# Substitutions in a minibinder against RecX

The target is regulatory protein RecX from Allisonella histaminiformans, possibly a single domain of it: MKKTTNKKAFDAALSMLGYRSYSETEIRTKLRRKGYEEEKIAEAIDRLIQYGYLNDRVLGDEVFEAIKNKGIYGDAYIHRKLAQRGLSSDRHLSRGEEETAARRILEAKIRVSPEAAGNPKRLAGFLVRRGFPVYLIMDILTDYTACEENEPW

The starting minibinder, 89 residues long: MKFEEDEIGNSRKTYEDLLRHLFPNLIEIEIVDSEYIFLKFSEPISEEEKKKLKKFRKFLKLMFGDDYKSIELVPDSENTVTFYFIPKN

Here is the predicted structure of the unmutated complex.
């Protein structure tokens, strides 16, 4: 027979939040895995929000800035990562910030894999997966094109 | 050109979205798989738009050039242009 004290969902969530920040969705998922009933989870979440231990808006902005500061991802990537955690943010990368990040990671990719420079279709896919818009990918990949022969104008 | 799923995502919608982003003054886009892309502008094509059209042709060559003999940019009139995908053999 166990002598373990049963914890309320609220106390379990506070313990987890002492180690790192979680979204409301993430806490809910973790409490379900621990076997708490949905009604107890809902009550715990409401109290955590009321007391300021959960704030998805603040967390969303913090996560956005953390990924932005890595400097190697597009705006769409950051917002996909937020959505995966049940978060959102009204923040966006500027066009200039996206261009800087795209050129930075492309240069790093080619440095590690010089053969990739001869495979623009694969480079385009690499940049798309990092969340860069296609118009930016077009601009970057076409920048080094030699003069076109047989073009009108 | 094959407008199938490729490494850069949905091919037809992706390229329509790209073209509308590059050229706000487009009033018609017609994409016929493996044959051509036709563009009609509301005004005569500007010098800035001509530069973008040349970059777009270069991009098409980077993405699809292995599939075709050539990709040709042909101005049909002062406000229309067609990209032809010329088959190998």
């Amino acid at each position: 027979m166990k002598k373990t004290t049963n914890k309320k969902a609220f106390d379990a969530a506070l313990s987890m939040l002492g180690y790192r920040s979680y979204s409301e969705t993430e806490i809910r998922t973790k409490l379900r895995r621990k076997g708490y009933e949905e009604e107890k989870i809902a009550e715990a979440i409401d109290r955590l929000i009321q007391y300021g231990y959960l704030n998805d808006r603040v967390l969303g902005d913090e996560v956005f800035e953390a990924i932005k500061n890595k400097g190697i991802y597009g705006d769409a990537y950051i917002h996909r990562k937020l959505a995966q955690r049940g978060l959102s943010s009204d923040r966006h990368l500027s066009r200039g910030e996206e261009e800087t990040a795209a050129r930075r990671i492309l240069e790093a990719k080619i440095r590690v894999s010089p053969e990739a420079a001869g495979n623009p279709k694969r480079l385009a896919g690499f940049l798309v997966r990092r969340g860069f818009p296609v118009y930016l990918i077009m601009d970057i990949l076409t920048d080094y094109t030699a003069c076109e022969e047989n073009e009108p104008w | 050109m094959k407008f199938e799923e490729d490494e850069i995502g949905n091919s037809r919608k992706t390229y329509e979205d790209l073209l509308r982003h590059l050229f706000p003054n487009l009033i018609e886009i017609e994409i016929v798989d493996s044959e051509y892309i036709f563009l009609k502008f509301s005004e005569p094509i500007s010098e800035e738009e001509k530069k973008k059209l040349k970059k777009f042709r270069k991009f098409l060559k980077l993405m699809f050039g292995d599939d075709y003999k050539s990709i040709e940019l042909v101005p049909d009139s002062e406000n229309t242009v067609t990209f032809y995908f010329i088959p190998k053999n």

The site is mostly helical. The target presents a largely nonpolar surface formed by Pro120, Ala124, Val128, Val134, Tyr135, Met138 and Leu141, bordered by Lys121 and the acidic Asp139 and Asp143, and followed by a tail ending in Glu151, Pro152 and Trp153. The binder meets it with helix 2, helped by helix 1, an early loop and strand 3. Throughout, residues numbered 95 or higher are the target's, and the rest are the binder's.

All structures and binding changes here are computed, and none has been confirmed by measurement. Each trial starts from, and is compared with, the best design so far, called the parent sequence.

## Trial 1: p.His21Tyr

His21, in helix 1, rests against the target's Tyr135. It would seem from the prediction that p.His21Tyr leaves affinity about where it was. Tyrosine keeps that contact and adds a hydrogen bond to Arg95, but a bond at the interface's edge may earn little in competition with water. The parent sequence stays.

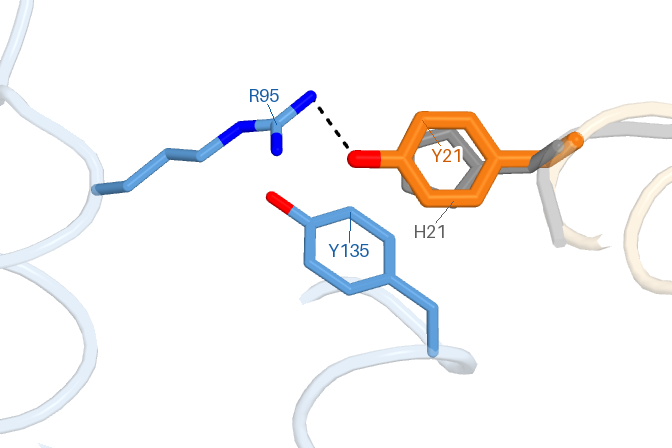
p.His21Tyr beside Arg95 and Tyr135, with the old side chain in gray, the new one in orange and target residues in blue. In every panel, a dashed line is a polar contact in that particular model; the discussion ignores those that don't recur across predictions.

## Trial 2: p.Glu30Asp

Glu30, in strand 1, makes no lasting contact with the target. Swap in p.Glu30Asp and the binder is expected to bind much like the parent sequence. Aspartate keeps the charge and also stays off the interface. Lys55 picks up some packing against Asp139, without evident benefit, and the substitution is dropped.

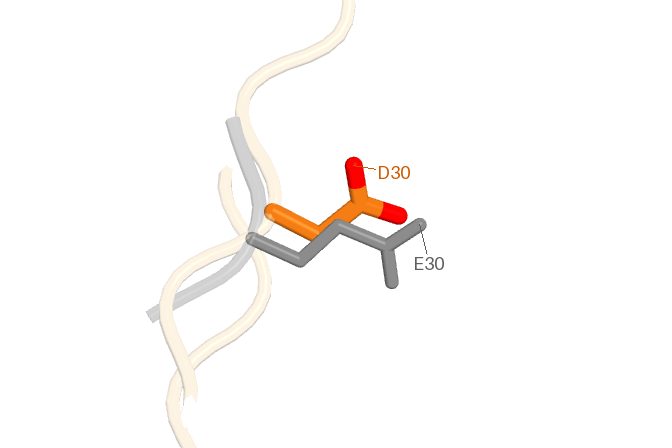
p.Glu30Asp, with no target residue near enough to draw.

## Trial 3: p.Lys50Arg, p.Lys61Gln and p.Met63Pro

All three sit in helix 2. Lys50 lies against Trp153, Lys61 forms a salt bridge with Glu148, and Met63 touches Pro120, Lys121 and Ala124. Following these substitutions, the target is predicted to be bound far worse than by the parent sequence, so they are discarded.

No reliable arrangement of the complex emerges. Proline is a natural suspect, since it cannot donate a helical backbone hydrogen bond and lacks methionine's reach. However, glutamine also removes a charge, and the effects cannot be separated.

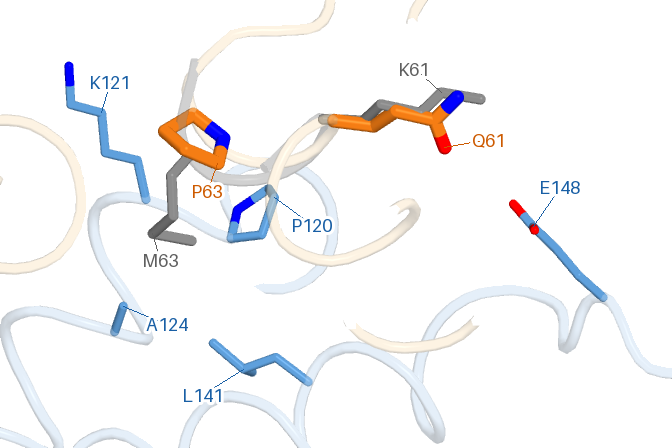
p.Met63Pro and p.Lys61Gln with Pro120, Lys121, Ala124, Leu141 and Glu148.

## Trial 4: p.His21Tyr, p.Phe38Arg and p.Arg57Ser

His21 touches Tyr135, Phe38 in strand 2 is off the interface, and Arg57 in helix 2 only grazes Glu148, Glu149 and Glu151. It would seem that these substitutions leave predicted affinity higher, and all three enter the parent sequence.

Tyr21 keeps the Tyr135 contact, Arg38 stays clear of the target, and Ser57 hydrogen-bonds to Glu151. Lys55 now also packs against Met138, Asp139 and Thr142. Perhaps losing a long, poorly engaged arginine lets helix 2 settle better. Tyrosine alone made no clear difference earlier, but no single substitution can be credited.

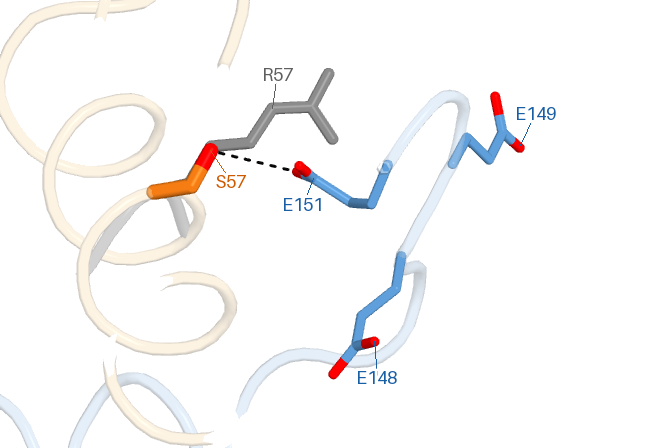
p.Arg57Ser near Glu148, Glu149 and Glu151.

## Trial 5: p.Ile8Val, p.Lys50Thr and p.Phe59Leu

Ile8, in the early loop, touches Ala124 and Val128. In helix 2, Lys50 meets Trp153 and Phe59 covers Val134, Met138 and Thr142. Swap in these three and the binder ends up far weaker in the prediction.

The variant cannot be placed on the target with confidence. Each replacement is smaller than the original, so packing may be thinned in three places at once, although the share of each is unknown. None is kept.

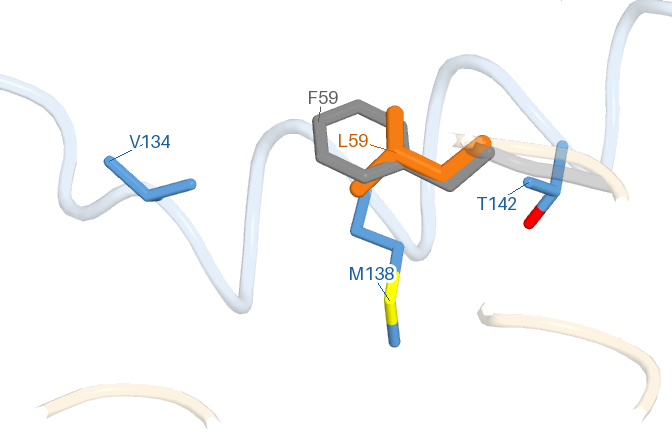
p.Phe59Leu with Val134, Met138 and Thr142, the variant overlaid on the earlier design's pose.

## Trial 6: p.Lys55Glu

Lys55, in helix 2, forms salt bridges with Asp139 and Asp143 while lying against Met138 and Thr142. Following p.Lys55Glu, the target is expected to be bound much worse than by the parent sequence.

No dependable docking is found. The likely cause is charge reversal: glutamate forfeits the salt bridges and would face acidic neighbours that repel it. Lysine stays.

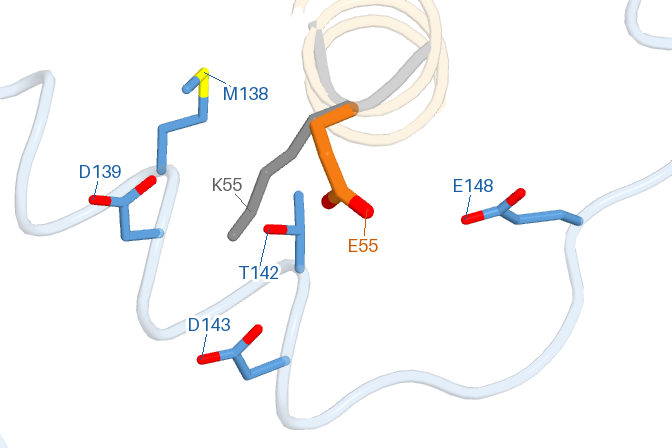
p.Lys55Glu with Met138, Asp139, Thr142, Asp143 and Glu148, the variant superimposed on the earlier design's pose.

## Trial 7: p.Leu62Trp

Leu62, in helix 2, sits among Pro120, Leu141, Thr142 and Thr145. It would seem that p.Leu62Trp leaves computed affinity far lower. The complex no longer has a well-defined arrangement. Tryptophan is hydrophobic too, but its large, rigid ring system probably cannot fit where leucine does. The parent sequence is unchanged.

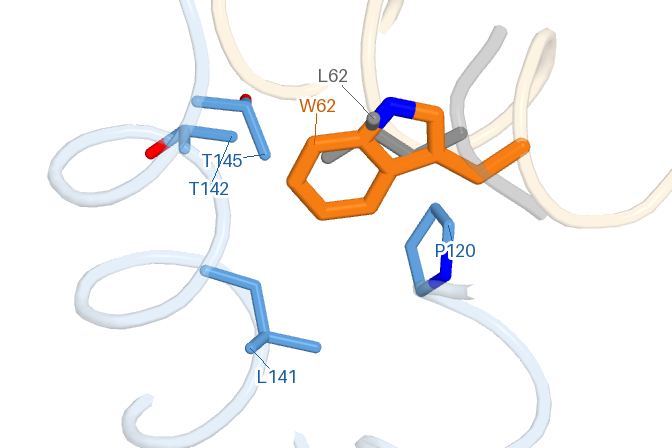
p.Leu62Trp among Pro120, Leu141, Thr142 and Thr145.

## Trial 8: p.Tyr21His

This substitution restores the original residue where Tyr21 touches Tyr135. Swap in p.Tyr21His and the binder is predicted to bind about as well as the parent sequence.

Histidine keeps the contact, while Lys58 trades a hydrogen bond to the Ala146 backbone for packing on Cys147. Either ring appears adequate, which suggests that the gain in trial 4 comes from position 38, position 57 or both. Tyr21 is retained.

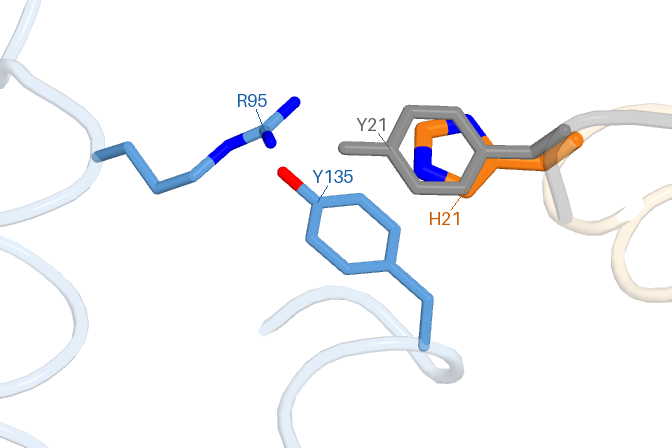
p.Tyr21His beside Arg95 and Tyr135.

## Trial 9: p.Gly9Met

Gly9, in the early loop, has no side chain and no steady target contact. Following p.Gly9Met, the target is predicted to be bound better than by the parent sequence.

Methionine packs against Lys121 and Ala124, taking over the latter contact from Ile8, and Asn10 gains a hydrogen bond to Lys121. A flexible, nonpolar side chain plausibly covers surface that glycine left open, and replacing glycine may also steady the loop. Met9 joins the parent sequence.

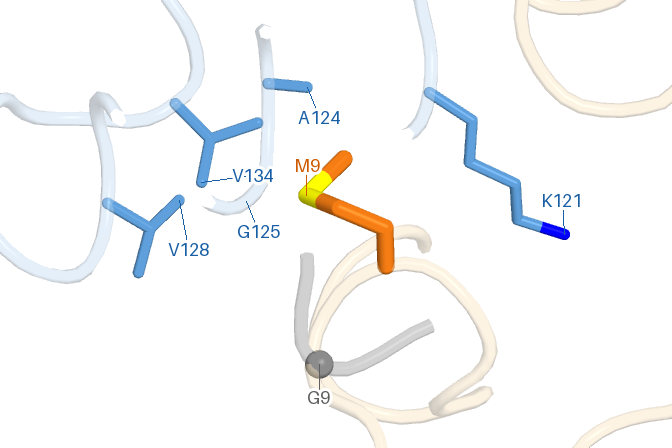
p.Gly9Met with Lys121, Ala124, Gly125, Val128 and Val134, the old binder overlaid on the new pose.

## Trial 10: p.Leu62Phe

Leu62 still contacts Pro120, Leu141, Thr142 and Thr145. It would seem that p.Leu62Phe leaves modelled affinity much lower, so leucine remains.

Phenylalanine keeps those neighbours except Thr142. Met63 loses Pro120 and Asn10 loses its bond to Lys121, although Met9 gains Val128 and Val134. Together with the tryptophan result, this suggests that the pocket suits a branched aliphatic side chain and that aromatic bulk disturbs the surrounding fit.

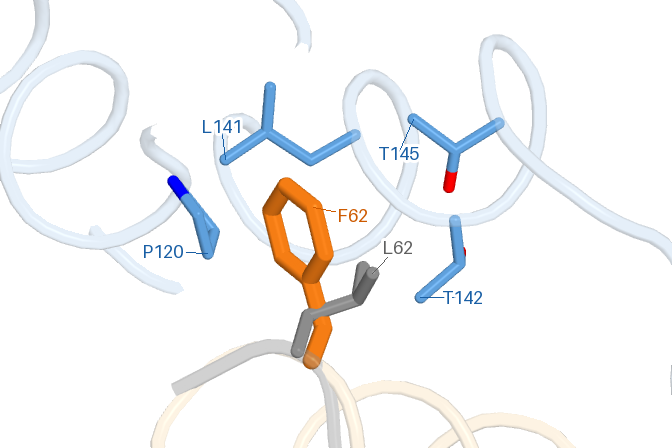
p.Leu62Phe among Pro120, Leu141, Thr142 and Thr145.

## Trial 11: p.Ser57Asn

Ser57 hydrogen-bonds to Glu151 in the target's tail. Swap in p.Ser57Asn and predicted binding ends up much like that of the parent sequence, which keeps its serine.

Asparagine makes no persistent contact, and the salt bridge that Lys61 now forms with Glu151 also disappears. These bonds therefore look dispensable. If position 57 helped in trial 4, removing arginine may have mattered more than adding a hydroxyl.

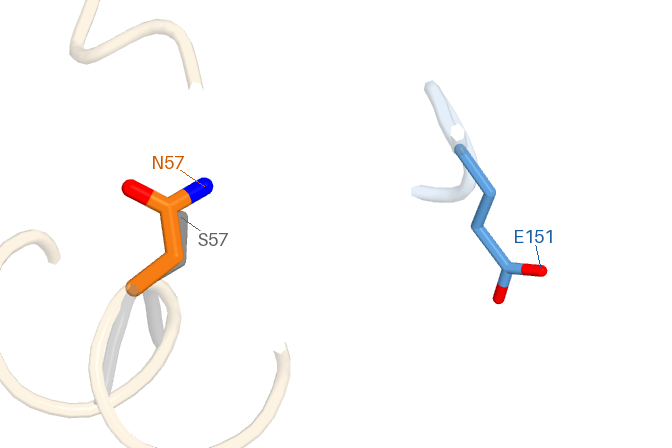
p.Ser57Asn near Glu151.

## Trial 12: p.Leu18Tyr

Leu18, in helix 1, packs against Val134 and Tyr135. Following p.Leu18Tyr, the target is expected to be bound far worse than by the parent sequence, and the substitution is rejected.

Tyrosine touches Tyr135 and Met138 but leaves Val134. Leu22 loses Met138 and Asn10 loses its bond to Lys121. New contacts from Met9 to Val128 and a salt bridge from Asp67 to Lys121 apparently do not compensate. The longer ring, with its polar tip, probably disrupts a close nonpolar fit.

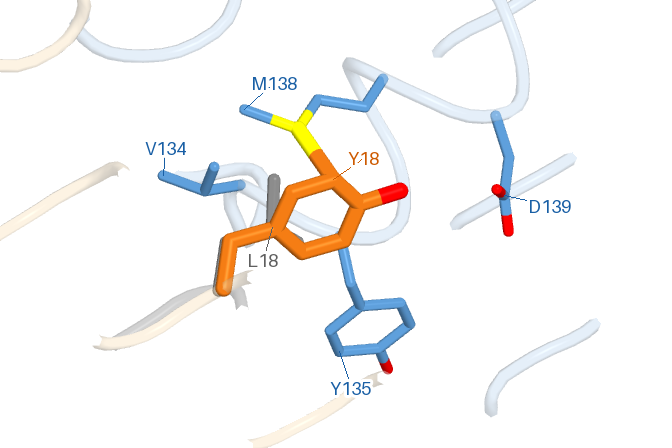
p.Leu18Tyr with Val134, Tyr135, Met138 and Asp139.

## Trial 13: p.Leu73Val

Leu73, in strand 3, lies against Pro152 and Trp153. It would seem that p.Leu73Val leaves predicted affinity essentially unchanged. Valine keeps both contacts and adds Glu151, while Lys58 gains Cys147. The target's tail may be flexible enough to follow a shorter side chain. The parent sequence keeps leucine.

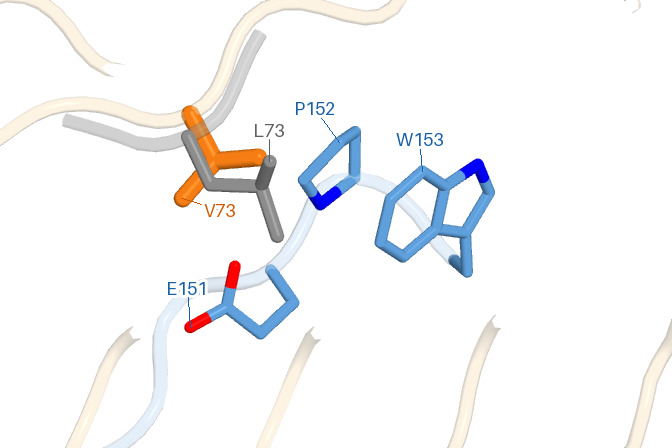
p.Leu73Val beside Glu151, Pro152 and Trp153.

## Trial 14: p.Asn10Asp

Asn10, in the early loop, hydrogen-bonds to Lys121. Swap in p.Asn10Asp and the binder is expected to roughly match the parent sequence. The hydrogen bond becomes a salt bridge, but the cost of pulling water away from the charges may cancel the added attraction. Asparagine stays.

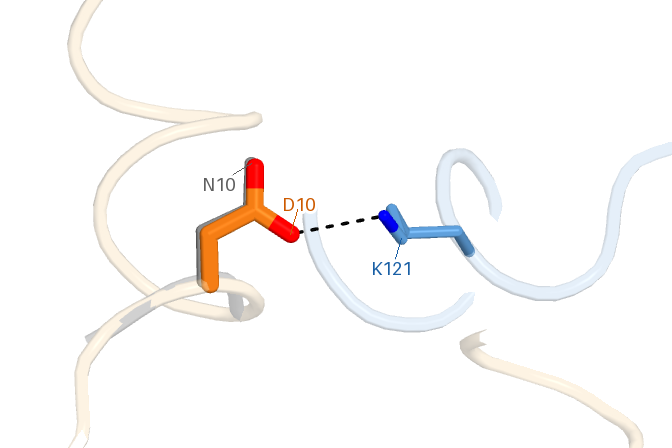
p.Asn10Asp next to Lys121.

## Trial 15: p.Tyr21Arg, p.Phe59Ile and p.Phe64Trp

In the current parent sequence, Tyr21 touches Tyr135 and hydrogen-bonds to Arg95, Phe59 packs against Val134 and Met138, and Phe64 in helix 2 just brushes Lys121. Following these substitutions, the target is predicted to be bound much worse, and none is carried forward.

No trustworthy binding geometry emerges. Arginine could repel Arg95, isoleucine could underfill the space left by Phe59, and tryptophan could crowd the binder's own fold. As in trial 5, Phe59 is replaced alongside other residues, so its role remains unproven.

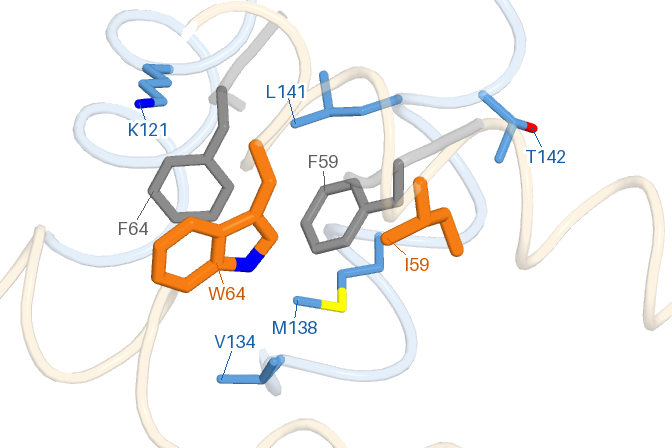
p.Phe59Ile and p.Phe64Trp with Lys121, Val134, Met138, Leu141 and Thr142.

## Trial 16: p.Val81Ala

Val81, in strand 4, touches Trp153. It would seem that p.Val81Ala leaves computed affinity about where it was. Alanine hardly reaches the tryptophan, but the binder's Ile45 now contacts it, possibly making up the loss. The substitution is not adopted.

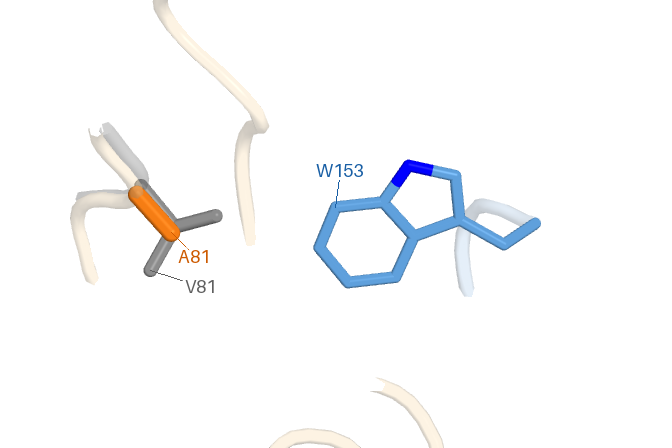
p.Val81Ala near Trp153.

## Trial 17: p.Leu18Gln

Leu18 remains against Val134 and Tyr135. Swap in p.Leu18Gln and the binder ends up far weaker by prediction, so leucine is kept.

The variant has no convincing placement on the target. Glutamine is close to leucine in size, but would probably bury an amide without hydrogen-bond partners. With the tyrosine result, this points to a need for both compact shape and nonpolar character.

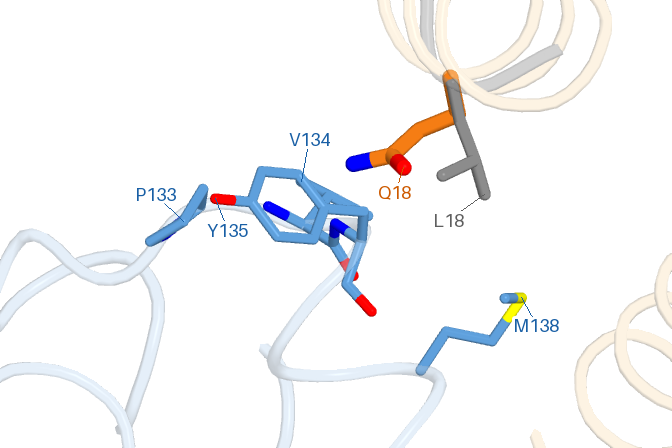
p.Leu18Gln with Pro133, Val134, Tyr135 and Met138, the variant overlaid on the earlier design's pose.

## Trial 18: p.Leu73Arg

Leu73 again starts against Pro152 and Trp153. Following p.Leu73Arg, the target is expected to be bound about as well as by the parent sequence, which stays in place.

Arginine packs on Trp153 and hydrogen-bonds to the Pro152 backbone. Lys54 shifts its backbone hydrogen bond from Trp153 to Glu151, and Ile45 gains Trp153, while Ser57 loses Glu151 and Pro75 loses Pro152. As with valine, the tail seems to accommodate the change by exchanging contacts.

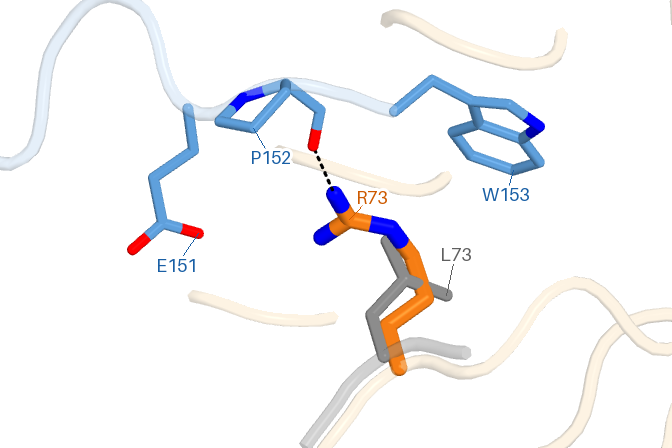
p.Leu73Arg beside Glu151, Pro152 and Trp153.

## The final design

The best design is the one from trial 9, carrying p.Gly9Met, p.His21Tyr, p.Phe38Arg and p.Arg57Ser. It is predicted to bind far better than the starting design, and its interface is modelled with confidence.

Its sequence: MKFEEDEIMNSRKTYEDLLRYLFPNLIEIEIVDSEYIRLKFSEPISEEEKKKLKKFSKFLKLMFGDDYKSIELVPDSENTVTFYFIPKN

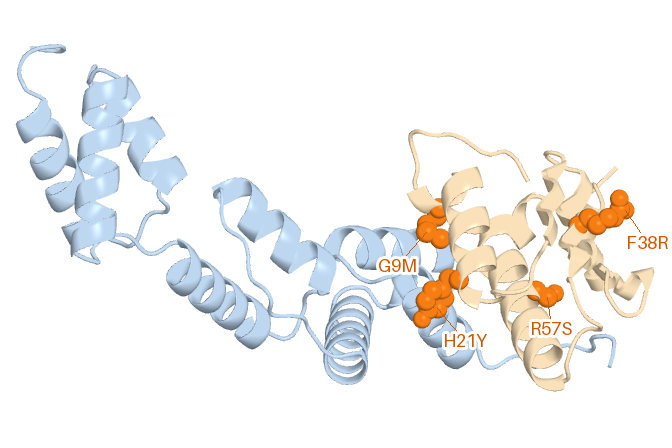
The final complex, with the target in pale blue, the binder in pale orange and side chains that differ from the start as orange spheres.

## What this target wants from a binder

The predictions favor a closely fitted nonpolar centre, with leucine at binder position 18 against Val134 and Tyr135, and leucine at 62 between Pro120 and Leu141. They also favor a positive side chain at 55, facing Asp139, and a flexible nonpolar one such as methionine at 9, over Lys121 and Ala124. Phe59 and Met63 contribute central packing and are sensible to preserve, although neither was changed alone.

The edges look more permissive. Position 21 accepts histidine or tyrosine, 10 asparagine or aspartate, and 57 serine or asparagine. Around Trp153, position 73 tolerates leucine, valine or arginine, and 81 valine or alanine. Adding a peripheral hydrogen bond or salt bridge brings no clear predicted gain by itself.

The changes to avoid, going by the predictions, are aromatic bulk at 18 or 62, a polar side chain at 18, and a negative charge at 55.